Designing a minibinder against a DUF4827 family protein

A tyrosine on an exposed beta strand is the most distinctive residue of this site on the target, a DUF4827 family protein from Duncaniella. Its backbone offers hydrogen bonds to a partner strand, while its ring offers a surface for a partner helix. The binder, a minibinder of 68 residues, supplies both. All structures and outcomes here are predictions from a structural model, plausible but not verified by measurement.

The target sequence: MQRFQKLCEDAPYYCVDDEGYVYMQVINKGSGEIPEKGDRVYFRYMRYDLNYYVVGSDDNIGAGNMDNMNTEPTYFLFDDYEIQQSAQYGTGPQIPVKLLGYGCKVNVVIKSQAGPSSDMSYVVPFLYDVSYNKPAM

The starting binder sequence: MKKKYKAKRFKVYFGENKVVIIEALIPVNENDEPDKKAIAKIVSDILYLLYGVPYEETLKILKKQGLI

Folding the sequences together gives this model.
């Protein structure tokens, strides 16, 4: 996995699902420790509506929990798509930690089909700047 | 007949001085020839979603660079 070492602007985007809904650019690869089914995967993100996103602009407006260090990060249960805590994020946000393990940080394009139900209703693709954490022991 | 895939890496130059690198599993036929429609779809997804480049312009770019 040599292309996952250091982030630069020319780091590749990987098509990481069979349907072409999810494209991932690695910023920092993780530990390689992969969650097991049902594990809590905590994550922080800023996501940008790609209808309005401009690469390189300082004016992009996102939404998420990336800068809110006063609250616990949000989570999903790994490999669970039925309970609301997990289902609310769709299938796409689980892929980076499945491939890279805890501690990874990625830019990931998630088309509406792999996103939350609201994204699917409005057919909105998002770019996520996202990092994943192992729960505190 | 099972579908066969190979990992392919595309370095795509576009616009005035922009470059993007894309890596994906691309379907190949029995002669290991890559599916050009799959290449076009994957590259156009990234160029359109991130940079607003229309699909038809991406096709011209890919043909000019010999990628399809």
């Amino acid at each position: 996995m040599q292309r996952f070492q250091k982030l630069c602007e020319d780091a590749p985007y990987y098509c990481v699902d069979d349907e072409g809904y999810v494209y991932m650019q690695v910023i920092n690869k993780g530990s390689g420790e992969i969650p097991e089914k049902g594990d809590r995967v905590y994550f922080r993100y800023m996501r940008y509506d790609l209808n309005y996103y401009v690469v390189g602009s300082d004016d992009n407006i996102g939404a998420g929990n990336m800068d809110n260090m006063n609250t616990e990060p949000t989570y999903f249960l790994f490999d669970d798509y039925e309970i609301q805590q997990s289902a609310q994020y769709g299938t796409g946000p689980q892929i980076p930690v499945k491939l890279l393990g805890y501690g990874c940080k990625v830019n990931v394009v998630i088309k509406s089909q792999a996103g939350p139900s609201s994204d699917m209703s409005y057919v909105v693709p998002f770019l996520y700047d996202v990092s994943y954490n192992k729960p505190a022991m | 007949m099972k579908k066969k895939y190979k990992a392919k890496r595309f370095k795509v130059y576009f616009g005035e001085n922009k470059v993007v690198i894309i890596e994906a599993l691309i379907p190949v036929n029995e002669n290991d020839e890559p599916d050009k429609k799959a290449i076009a779809k994957i590259v156009s997804d990234i160029l359109y979603l991130l940079y607003g480049v229309p699909y038809e312009e991406t096709l011209k770019i890919l043909k000019k660079q010999g990628l399809i």

That tyrosine is the target's Tyr13. The binder's second strand pairs with it through Ile21 and Glu23, and the binder's first helix lays Ile46, Leu49, Leu50 and Tyr51 across the neighbouring surface. Each variant carries one swap and is compared with the working design, meaning the best design so far.

We begin with D45A, in the binder's helix. Asp45 hydrogen bonds to the target's Tyr23, forms a salt bridge with its Lys111, and rests against both. In the D45A variant, the binder's predicted hold on the target is weaker. No reliable bound arrangement emerges. Alanine can supply neither the charge nor the hydrogen bond, which probably explains the loss.

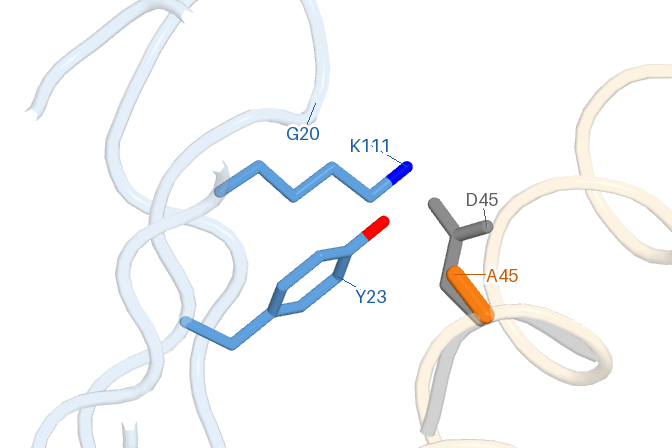
D45A laid onto the earlier design's pose, with the old side chain gray, the new one orange, and target Gly20, Tyr23 and Lys111 blue. In every panel, a dashed line is a polar contact in that particular model; the discussion ignores those that don't recur across predictions.

E23P alters the second strand, where the binder's Glu23 makes backbone hydrogen bonds with the target's Tyr13 and Cys15 and lies against its Tyr14. The bottom line on E23P is poorer predicted binding. The binder's placement becomes uncertain. Proline lacks a backbone amide hydrogen and restricts the chain's shape, so it likely disrupts the strand pairing.

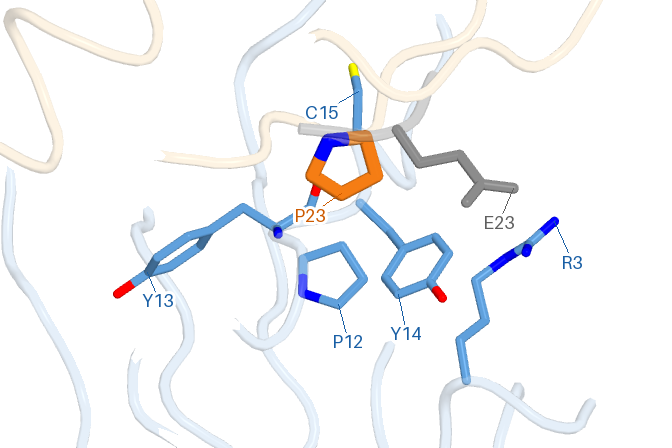
E23P laid onto the earlier design's pose, beside target Tyr13, Tyr14 and Cys15.

K41G removes a lysine of the binder's helix that sits close to another positive charge, the target's Lys111. Where K41G is made, the computed affinity is roughly preserved. Gly41 has no lasting contact with the target. The repulsion may be mild, or its relief may be offset by glycine's poor fit to a helix. The working design keeps Lys41.

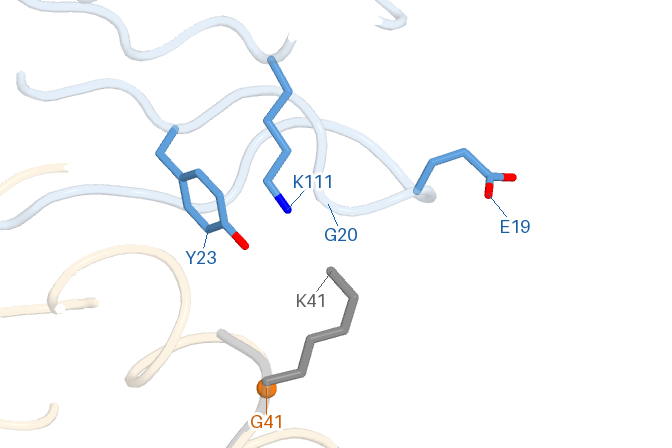
K41G near target Glu19, Gly20, Tyr23 and Lys111.

R9L lies in the binder's first strand, where Arg9 only grazes the target's Pro12. In the R9L variant, the modelled hold on the target is stronger. Leu9 makes no persistent target contact, so its own contacts do not explain the gain. In this design, however, the binder's Glu23 forms a salt bridge with the target's Arg3, and removing a nearby positive charge may favor that pairing. R9L joins the working design.

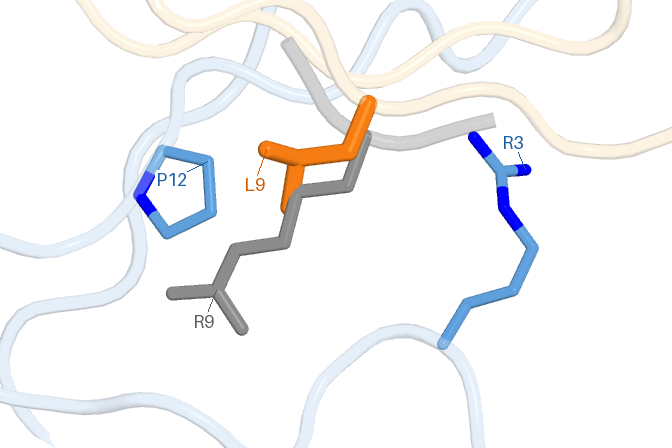
R9L with target Arg3 and Pro12.

L25Y puts an aromatic ring on the binder's second strand, where Leu25 lightly brushes the target's Arg3. For L25Y, the prediction comes down to poorer binding. The model cannot place this variant with confidence. Tyrosine often stacks well against arginine, but here the larger, stiffer side chain may not fit.

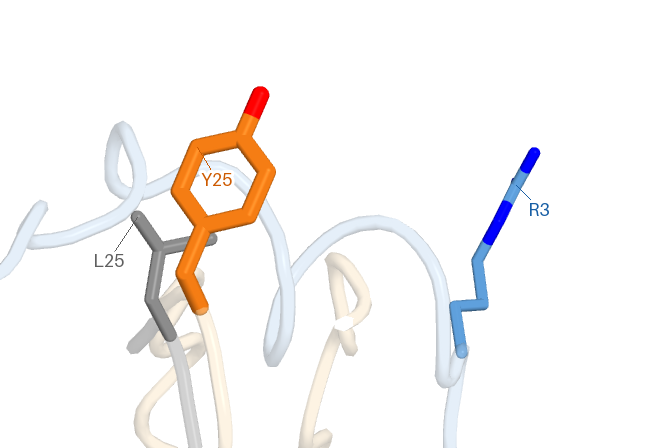
L25Y beside target Arg3.

V20E introduces a charge on the same strand, at a valine with only marginal contact to the target's Tyr13. With V20E, the expected affinity slips. No dependable complex is found. Valine favors strands and tolerates burial, so glutamate may unsettle the binder's own fold or bring a charge too near the nonpolar interface.

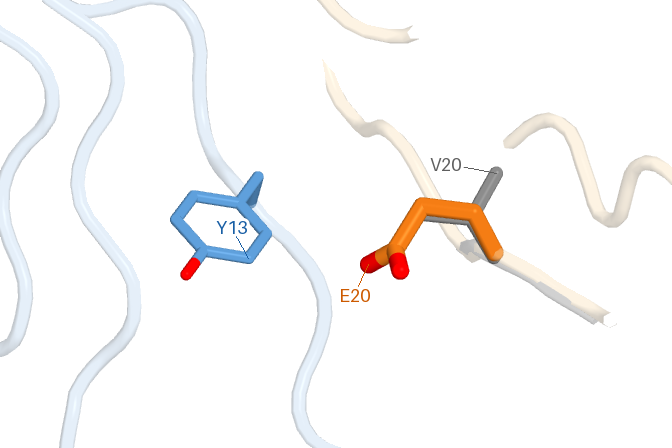
V20E beside target Tyr13.

Y51L replaces the tyrosine of the binder's helix that leans on the target's Val55. In the Y51L variant, the predicted hold is much weaker. The binder has no well-defined position on the target. Leucine would ordinarily suit a valine neighbour, which suggests that this position needs more than a nonpolar side chain.

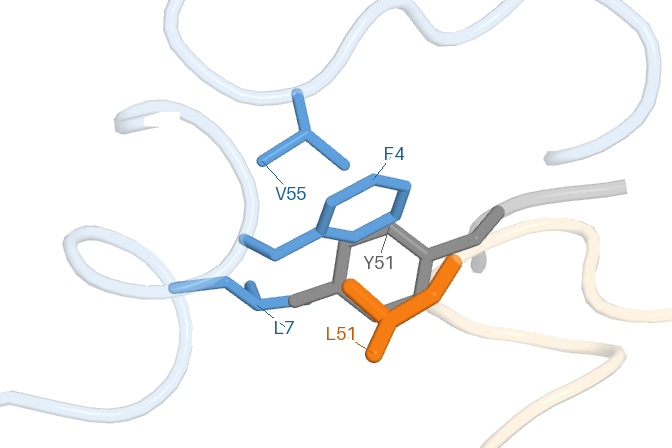
Y51L with target Phe4, Leu7 and Val55.

E23Q exchanges an acid for its amide. In the working design, the binder's Glu23 pairs with the target's strand, touches its Tyr14 and forms the salt bridge to its Arg3. The bottom line on E23Q is much poorer computed binding. The docking becomes unreliable. Glutamine has nearly the same shape and can make the same backbone bonds, so the missing negative charge is the likely cause.

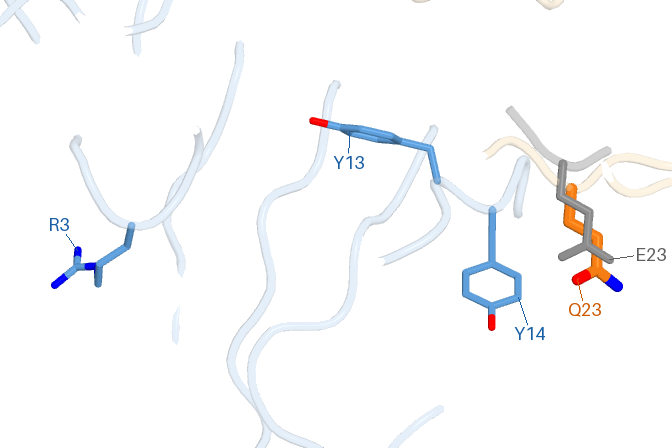
E23Q with target Arg3, Tyr13 and Tyr14.

L49K changes a leucine of the binder's helix that nestles against the target's Lys111 and Pro125. Where L49K is made, the modelled affinity falls steeply. No convincing bound structure results. Leucine can lie along the hydrocarbon part of Lys111, whereas another lysine probably repels it and covers the proline less well.

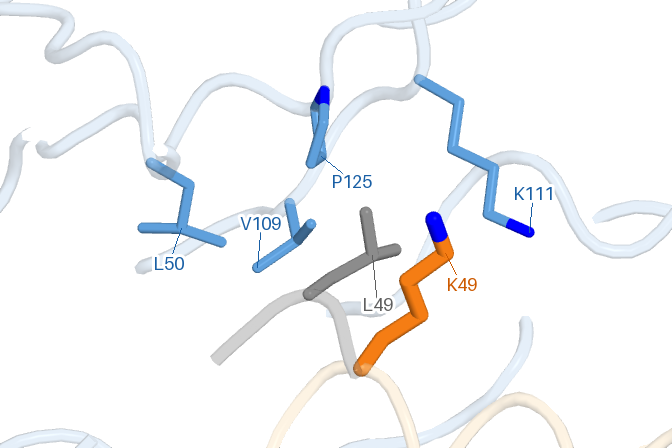
L49K among target Leu50, Val109, Lys111 and Pro125.

I42V shortens the binder's Ile42, a helix residue in glancing contact with the target's Tyr23. In the I42V variant, the predicted hold on the target is much stronger. Val42 now sits against that tyrosine, and the binder's Asp45 gains close contact with the target's Lys111 relative to the working design. A smaller side chain can thus make better contact, perhaps because it lets the helix settle more snugly. The working design now carries R9L and I42V.

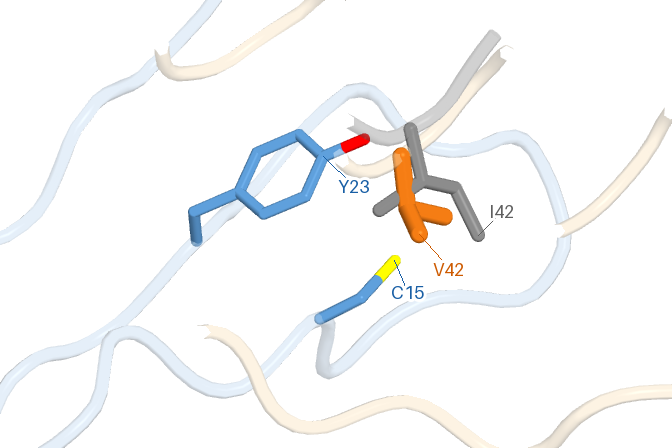
I42V beside target Cys15 and Tyr23.

V42D replaces this new valine, which rests on the target's Tyr23, with an acid of similar size. For V42D, the prediction is far poorer binding. The model finds no trustworthy placement. Aspartate would probably have to shed water to sit against the ring, a cost that valine largely avoids.

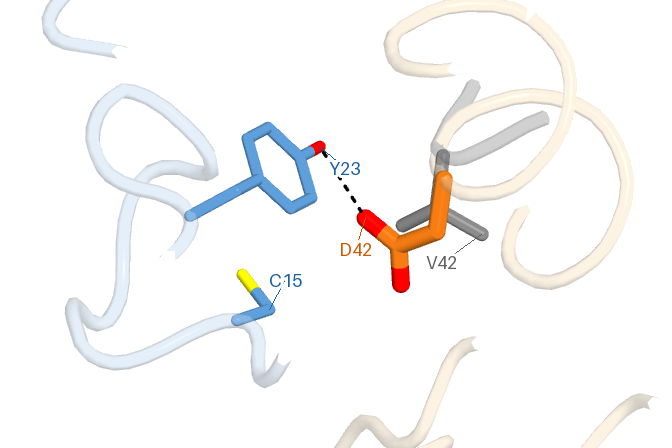
V42D beside target Cys15 and Tyr23.

I22T alters the binder's second strand, where Ile22 just reaches the target's Tyr13. With I22T, the computed affinity drops sharply. Thr22 skims the target's Tyr13 and Tyr23, so the contacts hardly account for the loss. Isoleucine may help hold the binder's strand against its helix, a job for which the smaller, polar threonine is less suited.

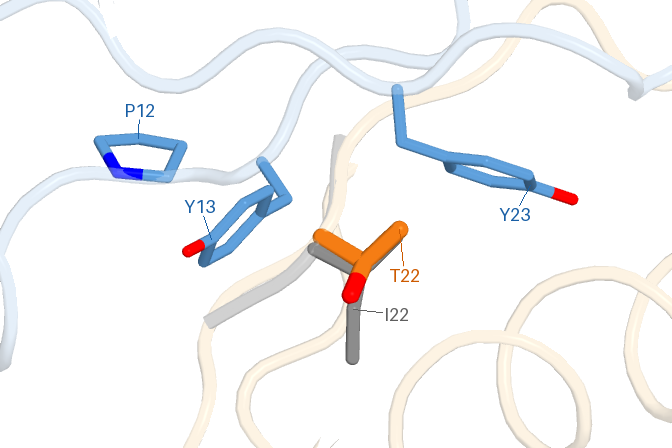
I22T with target Pro12, Tyr13 and Tyr23.

Y51F removes only the hydroxyl from the binder's Tyr51, the neighbour of the target's Val55. In the Y51F variant, the expected hold is far weaker. Phe51 still meets Val55, so that contact leaves the result unexplained. Taken with Y51L, it suggests that the hydroxyl matters, although no partner for it is evident.

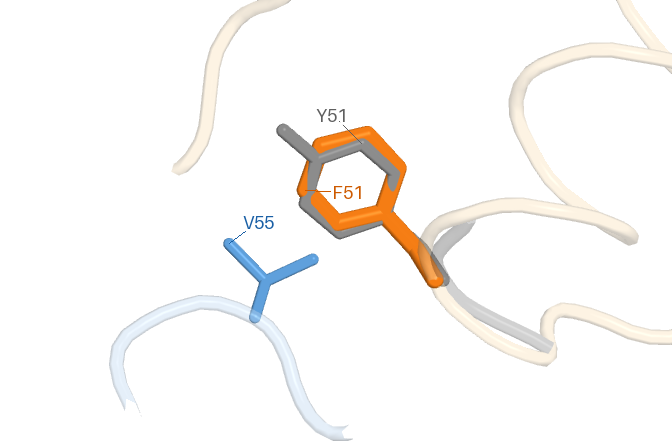
Y51F beside target Val55.

E23Y places a ring where the binder's Glu23 pairs with the target's strand and bridges to its Arg3. The bottom line on E23Y is much poorer modelled binding. The new tyrosine keeps the backbone bonds to the target's Tyr13 and Cys15 and the contact with its Tyr14, but the salt bridge is gone. As with E23Q, the inference is that this position needs its charge as well as its backbone.

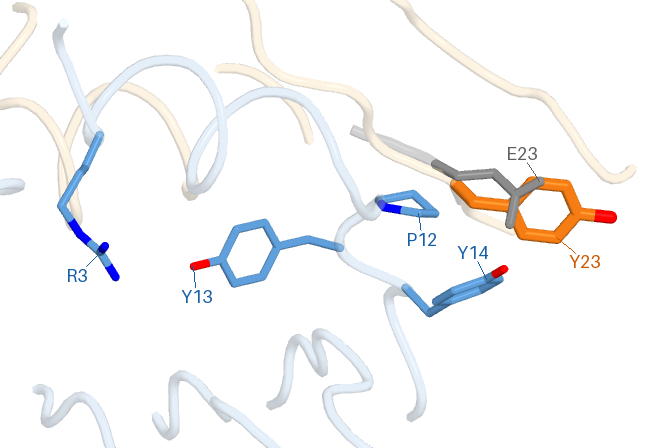
E23Y with target Arg3, Pro12, Tyr13 and Tyr14.

I46V trims the binder's Ile46, which reaches from the helix to both Tyr13 and Tyr23 of the target. Where I46V is made, the predicted affinity falls a long way. Val46 keeps Tyr23 but loses Tyr13, and the binder shifts on the target. Isoleucine's extra carbon seems necessary to span the rings. Notice that the same swap has opposite effects at binder positions 42 and 46, one helical turn apart.

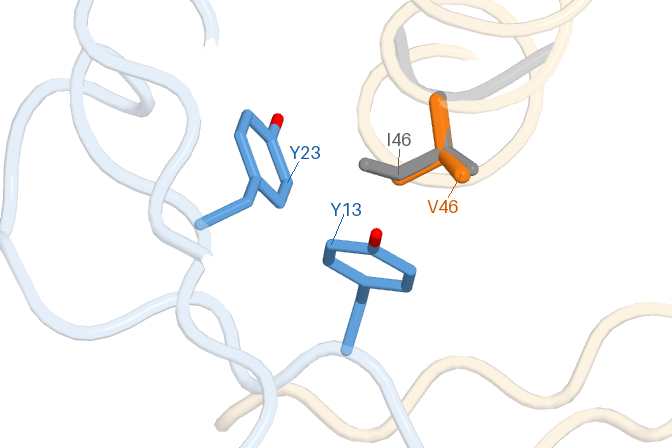
I46V with target Tyr13 and Tyr23.

I46K puts a long, charged side chain in place of the same isoleucine, against the target's Tyr13 and Tyr23. In the I46K variant, the computed hold is much weaker. The complex is no longer clearly defined. Lysine has the reach that valine lacks, but burying its charge here likely costs more than the rings repay.

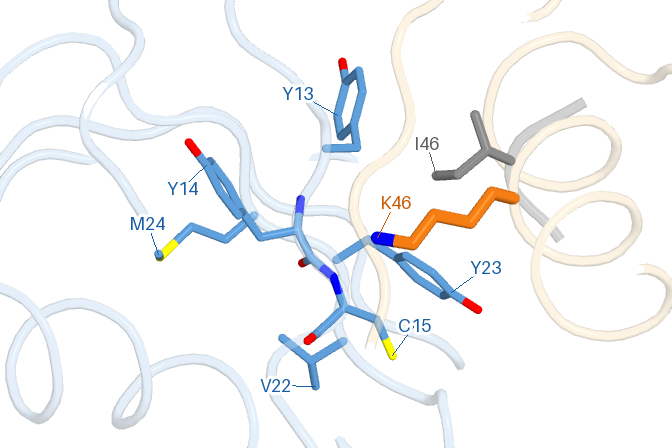
I46K laid onto the earlier design's pose, near target Tyr13, Cys15 and Tyr23.

V42L enlarges the binder's Val42, which lies against the target's Tyr23, while keeping it nonpolar. For V42L, the prediction comes down to far poorer binding. No secure placement emerges, and valine stays. Since isoleucine, leucine and aspartate all fare worse, the space appears to call for a side chain that is both compact and nonpolar.

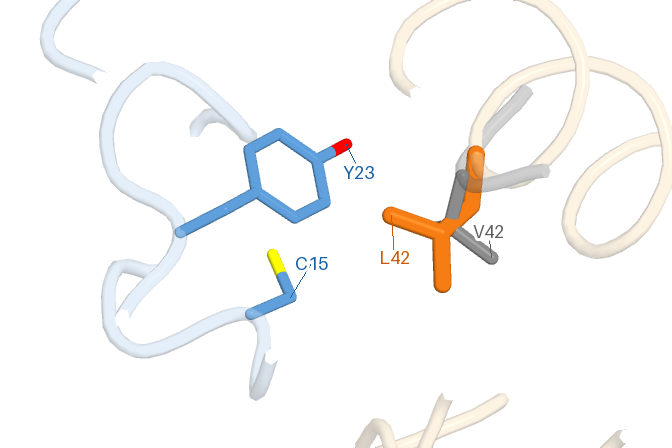
V42L laid onto the earlier design's pose, beside target Cys15 and Tyr23.

The best design overall carries R9L and I42V. It is predicted to bind far better than the starting binder, and its interface is modelled with confidence.

Its sequence: MKKKYKAKLFKVYFGENKVVIIEALIPVNENDEPDKKAIAKVVSDILYLLYGVPYEETLKILKKQGLI

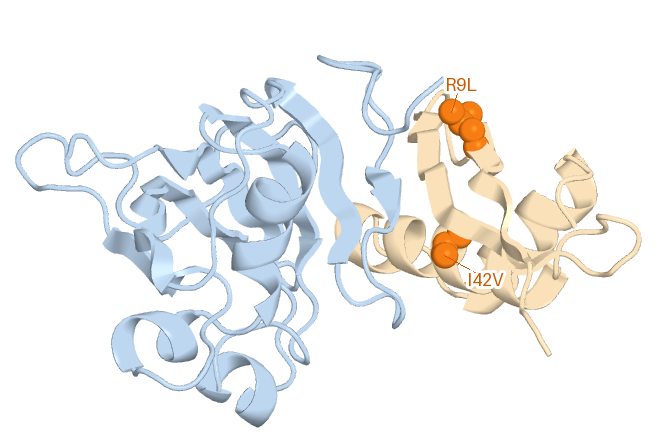
The whole final complex, with the target pale blue, the binder pale orange, and the side chains changed by R9L and I42V as orange spheres.

What does this target want from a binder? The predictions favor a strand that pairs with the target's Tyr13 and Cys15 through binder positions 21 and 23, with glutamate at 23 to meet the target's Arg3. Around these, they favor nonpolar Val20, Ile22 and Leu25 on the binder, and leucine over arginine at position 9.

On the binder's helix, they favor a compact valine at 42 against the target's Tyr23, aspartate at 45 for its Tyr23 and Lys111, and isoleucine at 46 to span its Tyr13 and Tyr23. Leucine at 49 suits the target's Lys111 and Pro125, and a complete tyrosine is preferred at 51, beside its Val55. The binder's Leu50 covers the target's Tyr13, Val109 and Leu127, though no variant tests it, and binder position 41 tolerates glycine. The changes to avoid, on these predictions, are proline in the paired strand, loss of the acid at 23 or 45, polar or charged side chains at 20, 22, 42, 46 or 49, and even a one-carbon enlargement at 42 or trimming at 46.